# Fitting a minibinder to nascent polypeptide-associated complex protein

A surface that mixes hydrocarbon with polar groups poses a chemical problem: covering it is favorable where it is greasy, but costly wherever a polar group loses water without finding a new partner. The site on nascent polypeptide-associated complex protein from the TACK group of archaea presented such a mixture, spread over helices, strands and loops.

Target sequence: MKKISSRELRRMIKKMGIESMEQLDIEYVEFHYKDGRITRIVNPNVSKIVVAGNTTYQIVGEEEDIEKEEVKEFPEEDIKLVMEQANVDREIAIKALELTNGDIAEAILALKEGGLSGK

Starting 94-residue minibinder: SPLRINERAKVGDREASLDIYQKDPNTLVMELEFGSKKLTAEFPATKLGLLQAAAGIAVQIVQASQAGDEESQRLIEVTMRALMRVVEEAERLQ

Predicted structure:
């Protein structure tokens, strides 16, 4: 059986429809799931492969769960009420609602007294 | 008819094999065995899934070609035959 050089082999693979293959030098990959779960792969082996006009990635490495950030959704009218009553922007209003577990009156009160913005 | 691709080559006293089969109507499984190593991956049973399988096989071929020994050459044989059949099947699915 004949040995095929690495260059010749890549040429044959390209003719089969694998248009490019590239190793990426990546420190880590994170998957941020729709339910708020986050996983991380440190020092992964990442290949970028273009096949028939489609870009694909192959990731090889050990996946670890990292601390999940809980997704909290508040009604838009609640956010607007806190913004208007405490005279704060959207980001601050959401944080106040998070810290008071959705209690609008407590969120407004805390922002007016300055307690939430300093903690 | 479920897709089945099975390629084998003897590498010294060991066998290199690549097997692709349909686990269920929506899922393809790829198993690569070489010596004591076994790699398993699942792909959608779609044209895109077959292209993902082809990409994975191509990576294995390139990695094996860098070793340059006779075992790696046999692995290339198995993986090249599998790649050809996977690409042919992907082209058939239009």
């Amino acid at each position: 059986m004949k040995k095929i050089s690495s260059r010749e082999l890549r040429r044959m693979i390209k003719k089969m429809g694998i248009e490019s293959m590239e190793q990426l030098d990546i420190e880590y990959v994170e998957f941020h799931y729709k339910d708020g779960r986050i996983t991380r792969i440190v020092n992964p082996n990442v290949s970028k492969i273009v096949v028939a006009g489609n870009t694909t990635y192959q990731i090889v490495g050990e996946e670890e769960d990292i601390e999940k950030e809980e997704v909290k959704e508040f009604p838009e009218e609640d956010i607007k009420l806190v913004m208007e009553q405490a005279n704060v922007d959207r980001e601050i209003a959401i944080k106040a609602l998070e810290l008071t577990n959705g209690d609008i009156a407590e969120a407004i009160l805390a922002l007016k007294e300055g307690g939430l913005s300093g903690k | 008819s479920p897709l089945r691709i099975n390629e084998r080559a003897k590498v010294g006293d060991r066998e290199a094999s690549l097997d692709i089969y349909q686990k269920d109507p929506n899922t393809l499984v790829m198993e690569l065995e070489f010596g004591s190593k076994k790699l398993t991956a699942e792909f959608p049973a779609t044209k895109l899934g077959l292209l993902q399988a082809a990409a994975g096989i191509a990576v294995q071929i390139v990695q094996a070609s860098q070793a340059g020994d006779e075992e790696s050459q046999r692995l290339i044989e198995v993986t090249m035959r599998a790649l050809m059949r996977v690409v042919e099947e992907a082209e058939r699915l239009q």

All complex structures, and the binding effects judged from them, were computed rather than measured. Initially, the binder's first helix lay against target L9, I18, M21, I49, V51 and N54, while its second reached target M1, K3, L9, M12 and M16. Every mutation was made in the binder, and each mutant was built on and compared with the running best.

## 1. F43L

With F43L, predicted binding stayed put. Binder F43, in the fourth strand, had no persistent contact with the target. The mutant could not be placed reliably, and the starting design remained the running best.

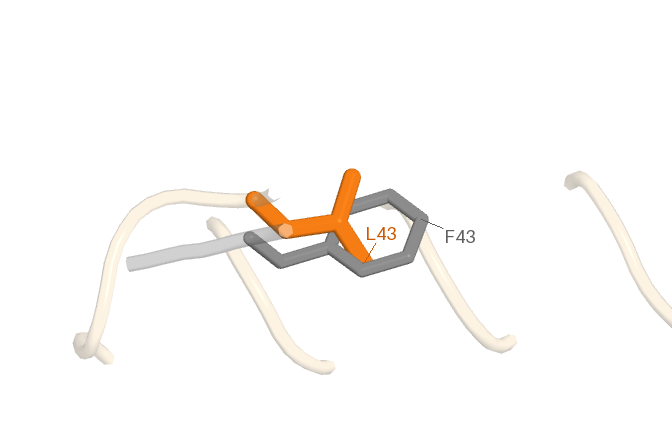
F43L is shown with the old side chain gray and the new one orange; target residues, blue in close-ups, are too distant to appear. Only one of the repeated predictions is pictured each time, with dashes for its possible hydrogen bonds; the description keeps to bonds found in a majority of the models.

## 2. V59Y

For binding to the target, V59Y was predicted to be inconsequential. Binder V59, in the first helix, rested against target M21 and I49, whereas tyrosine lay against target S47, Q58 and V60. The two sets of contacts may have been of similar worth, and valine was retained.

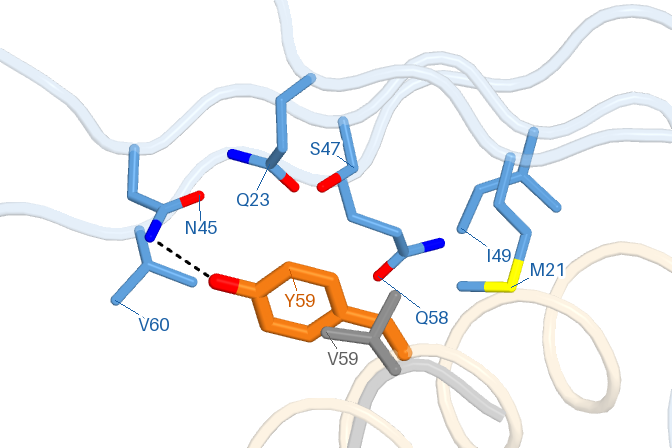
V59Y is shown with target M21, Q23, N45, S47, I49, Q58 and V60.

## 3. S65A

Carrying S65A, the binder was expected to bind much like the running best. Binder S65, in the first helix, only grazed target L9, so there was perhaps little to lose. The mutant's placement was uncertain, and it was set aside.

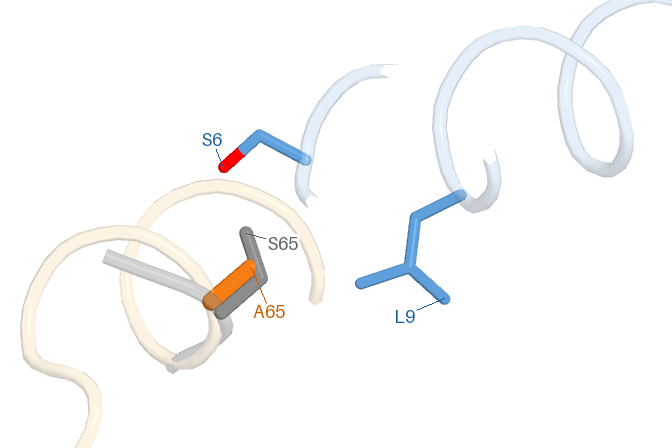
S65A is shown with target S6 and L9.

## 4. L48T

The predicted outcome for L48T was essentially unchanged affinity. Binder L48, in the first helix, leaned on target N54. No dependable model showed what the smaller, more polar threonine did there, and leucine stayed.

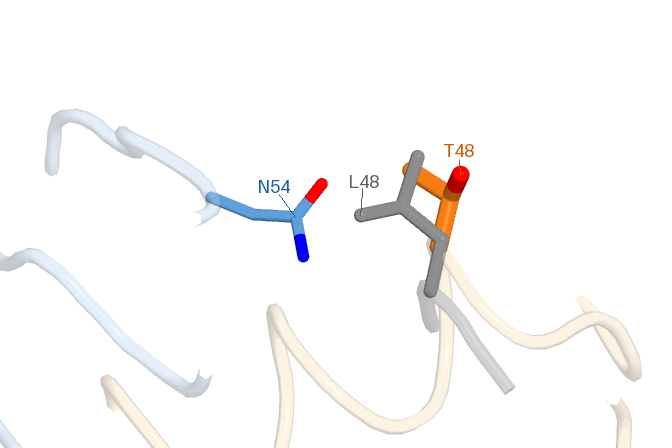
L48T is shown with target N54.

## 5. V87I

After V87I, computed binding held level. In the binder's second helix, valine and isoleucine both touched target M16. The extra carbon found no new partner and was not carried forward.

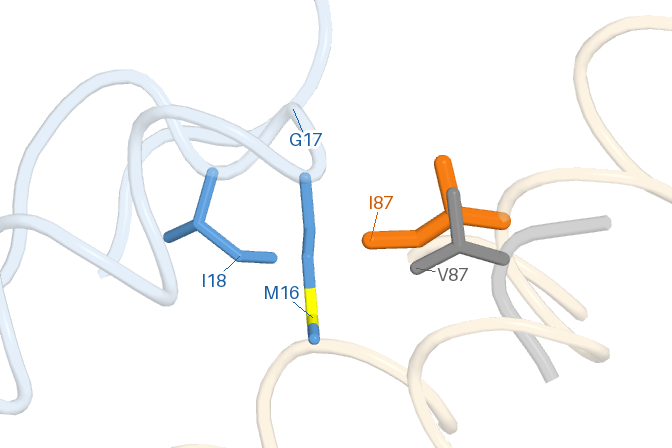
V87I is shown with target M16, G17 and I18.

## 6. L3V

For predicted binding, L3V made little difference. Binder L3 lay in a loop without lasting target contact, and the mutant's position on the target was uncertain. The starting design was again retained.

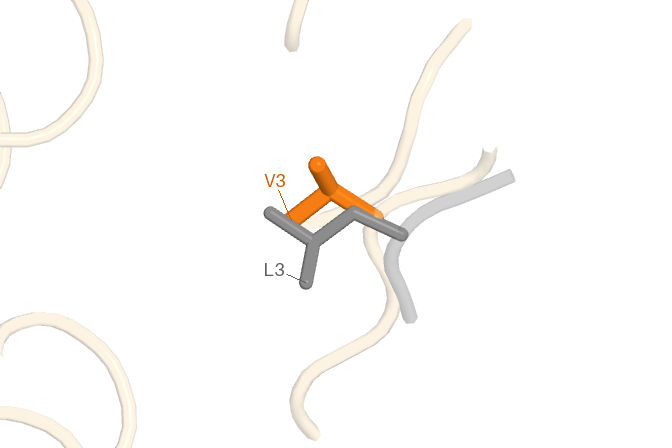
L3V is shown with the mutant laid onto the earlier design's pose and no target residue near enough to draw.

## 7. L51Q+V59N+M84V

Carrying L51Q+V59N+M84V, the binder was predicted to bind more strongly than the running best. In its first helix, L51 had touched target V51; glutamine instead lay against target M16 and hydrogen-bonded to its backbone. Binder N59 preserved valine's contacts with target M21 and I49 while adding hydrogen bonds to target S47 and Q58. In the second helix, binder V84 reached target M12, where methionine had lacked a consistent partner.

The unchanged binder Q63 also gained hydrogen bonds to target Q23, N45 and S47. Amides both donate and accept hydrogen bonds, which plausibly suited these polar strand residues, although this mutant alone could not apportion credit. All three mutations were carried forward.

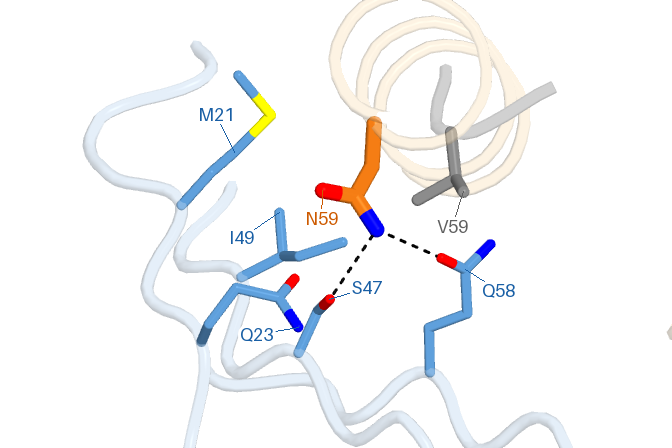
V59N is shown with target M21, Q23, S47, I49 and Q58.

## 8. Q52I

The predicted outcome for Q52I was a gain of affinity. Binder Q52, in the first helix, had touched target T56, and isoleucine covered both target T56 and V51. Its branched hydrocarbon probably matched their methyl groups better than an amide did. Elsewhere, binder E77 met target I4 but also approached the similarly charged target E8. This mutant became the running best.

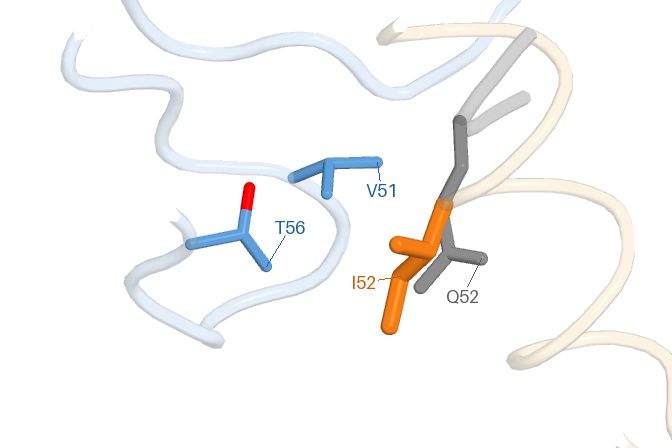
Q52I is shown with target V51 and T56.

## 9. V87Y

With V87Y, modelled binding stayed about the same. Tyrosine kept this second-helix position on target M16 and added target K15. Binder A9 gained contact with target M1, and binder Q51 renewed its lapsed hydrogen bond to the target M16 backbone. However, binder I52, A58 and N59 lost target V51, M16 and M21, respectively. Gains and losses may have cancelled, and the mutation was dropped.

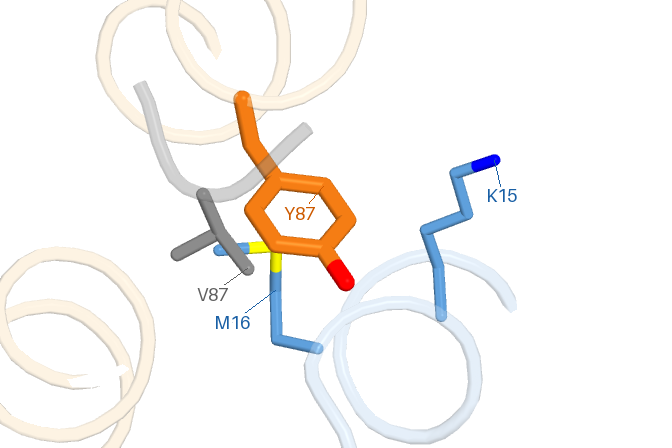
V87Y is shown with target K15 and M16.

## 10. Q51F

For binding to the target, Q51F was predicted to be severely harmful. Binder Q51, in the first helix, only brushed target M16, V51 and A52 in the running best, and phenylalanine likewise merely skimmed the first two. Binder I52 lost target V51, while second-helix contacts rearranged around target I4 and M12. The rigid ring may have shifted the helices, but the contacts did not explain so large a loss. Glutamine was retained.

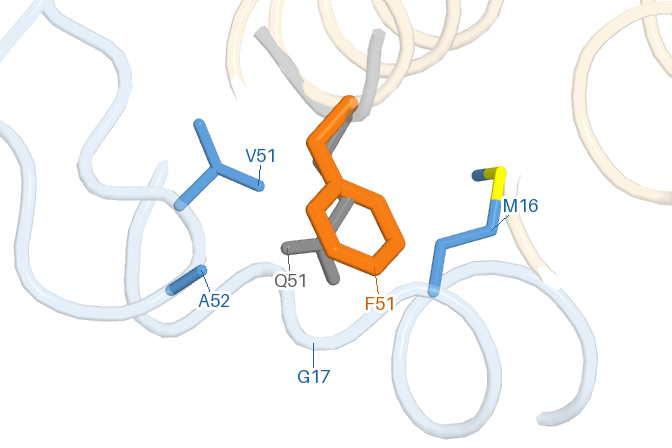
Q51F is shown with target M16, G17, V51 and A52.

## 11. A58Y+Q63H+E77V

Carrying A58Y+Q63H+E77V, the binder was expected to bind more weakly than the running best. In the first helix, binder A58 had touched target M16, whereas tyrosine reached target L9, I13, I18 and M21. Binder H63 scarcely met target Q23, N45 and S47, to which glutamine had hydrogen-bonded. In the second helix, binder V77 kept target I4 without placing a negative charge near target E8.

Binder Q51 and A54 gained target M16, but binder I52 lost target V51 and binder Q60 lost target Q58. The forfeited polar contacts may have outweighed the new packing, though no mutation was tested alone. None was kept.

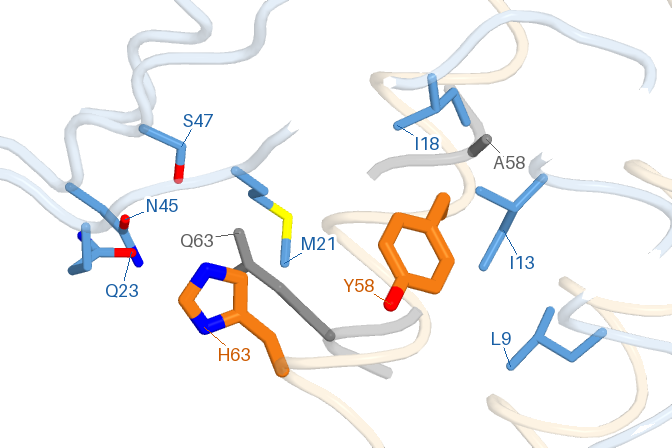
A58Y+Q63H is shown with target L9, I13, I18, M21, Q23, N45 and S47.

## 12. Q60K

The predicted outcome for Q60K was a loss of affinity. Binder Q60, in the first helix, had rested on target Q58 and hydrogen-bonded to it; lysine hardly reached it. Binder Q63 also lost its bond to target Q23, although binder M80 gained target M16. A charged group unable to accept hydrogen bonds probably suited this neutral polar patch less well, and glutamine stayed.

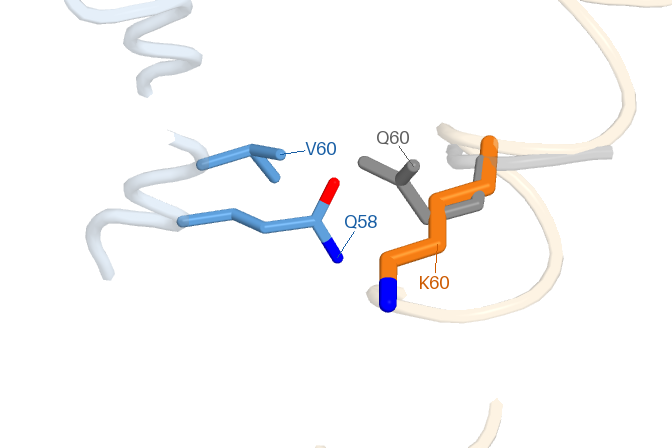
Q60K is shown with target Q58 and V60.

## 13. Q73G

With Q73G, predicted binding went down. Binder Q73, in the second helix, had lain against target K3, whereas glycine held no regular contact. Binder Q51 and A54 gained target M16, but binder I52, A58 and N59 lost packing partners. Both the missing side chain and glycine's poor helix propensity may have contributed. The mutation was discarded.

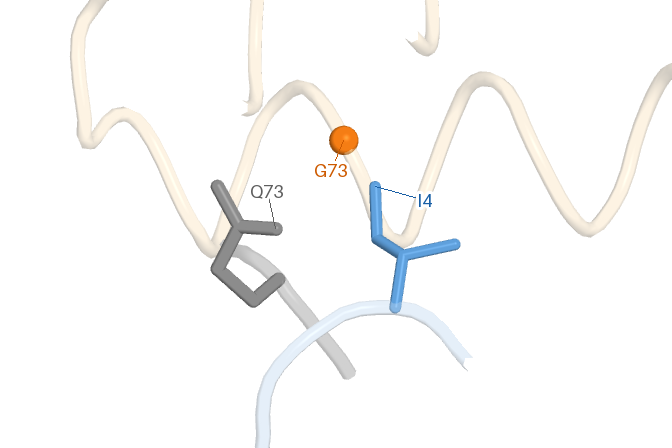
Q73G is shown with target I4, the old binder laid onto the new pose.

## 14. N59V

For computed binding, the reversion N59V was harmful. Valine still touched target M21 and I49 from the first helix, but could not reproduce asparagine's hydrogen bonds to target S47 and Q58. This isolated one mutation of the seventh mutant and suggested that those bonds contributed to its gain. Asparagine was retained.

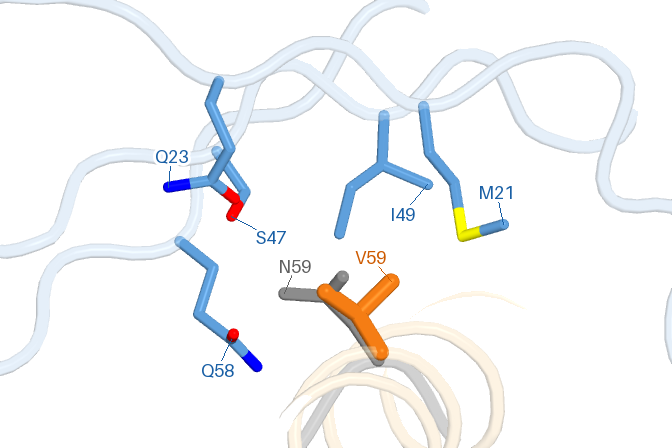
N59V is shown with target M21, Q23, S47, I49 and Q58.

## 15. V62I

Carrying V62I, the binder was predicted to bind more tightly than the running best. Binder V62, in the first helix, touched target L9, and isoleucine extended to target I13 as well. Binder I76 also gained target L9, and binder M80 gained target I13 and M16. Fuller hydrophobic packing apparently outweighed the loss of the hydrogen bond from binder Q60 to target Q58. The mutation was carried forward.

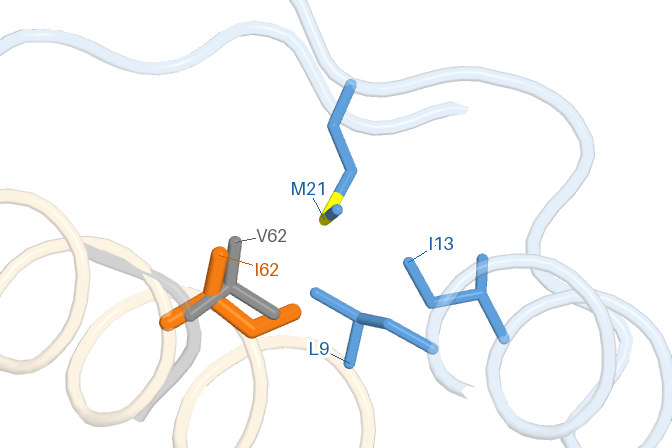
V62I is shown with target L9, I13 and M21.

## 16. N26K

The predicted outcome for N26K was no appreciable change in affinity. Neither residue at this binder loop position maintained contact with the target, so the added charge presumably had little influence. It was not adopted.

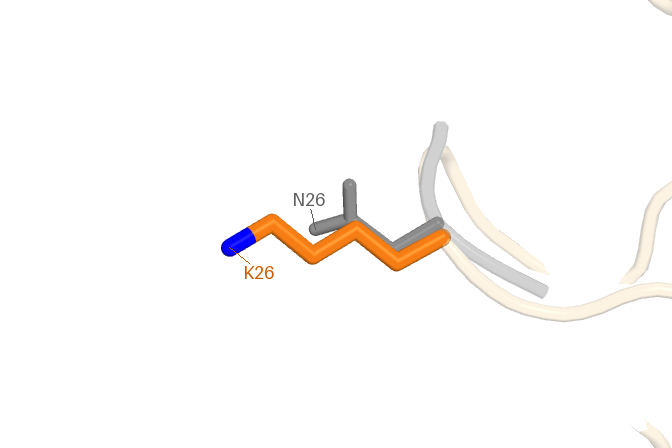
N26K is shown with no target residue near enough to draw.

## The resulting design and the target's preferences

The overall best design was the fifteenth mutant, carrying L51Q+Q52I+V59N+V62I+M84V. Its predicted binding was far better than that of the starting design, although confidence in its modelled interface was moderate.

Final sequence: SPLRINERAKVGDREASLDIYQKDPNTLVMELEFGSKKLTAEFPATKLGLQIAAAGIANQIIQASQAGDEESQRLIEVTMRALVRVVEEAERLQ

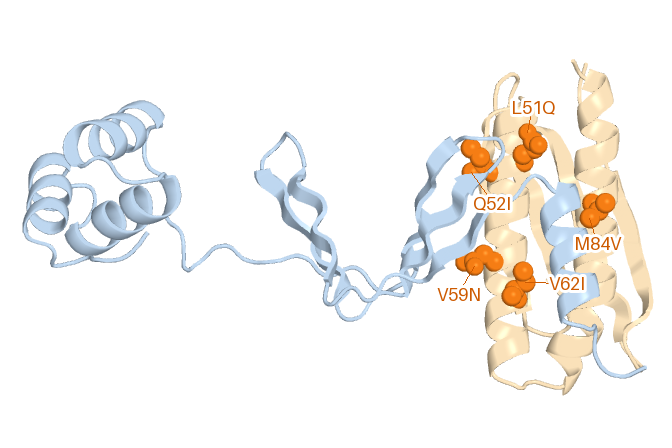
The final complex is shown with the target pale blue, the binder pale orange and the side chains that differ from the start as orange spheres.

The predictions favored aliphatic side chains over the target's hydrophobic patches: binder I52 against target V51 and T56, and binder I62 against target L9 and I13. Binder I76, M80, L83, V84 and V87 completed the cover of the target helix bearing L9, M12, I13 and M16. Opposite target Q23, N45, S47 and Q58, the predictions favored neutral amides at binder positions 59 and 60, and probably 63, which was never mutated alone.

They disfavored phenylalanine at binder position 51 most strongly, and also lysine at 60, glycine at 73 and a return to valine at 59. Tyrosine at 59 or 87 and mutations away from the interface brought no predicted benefit. Overall, the models preferred hydrocarbon facing hydrocarbon and amides facing the polar strands.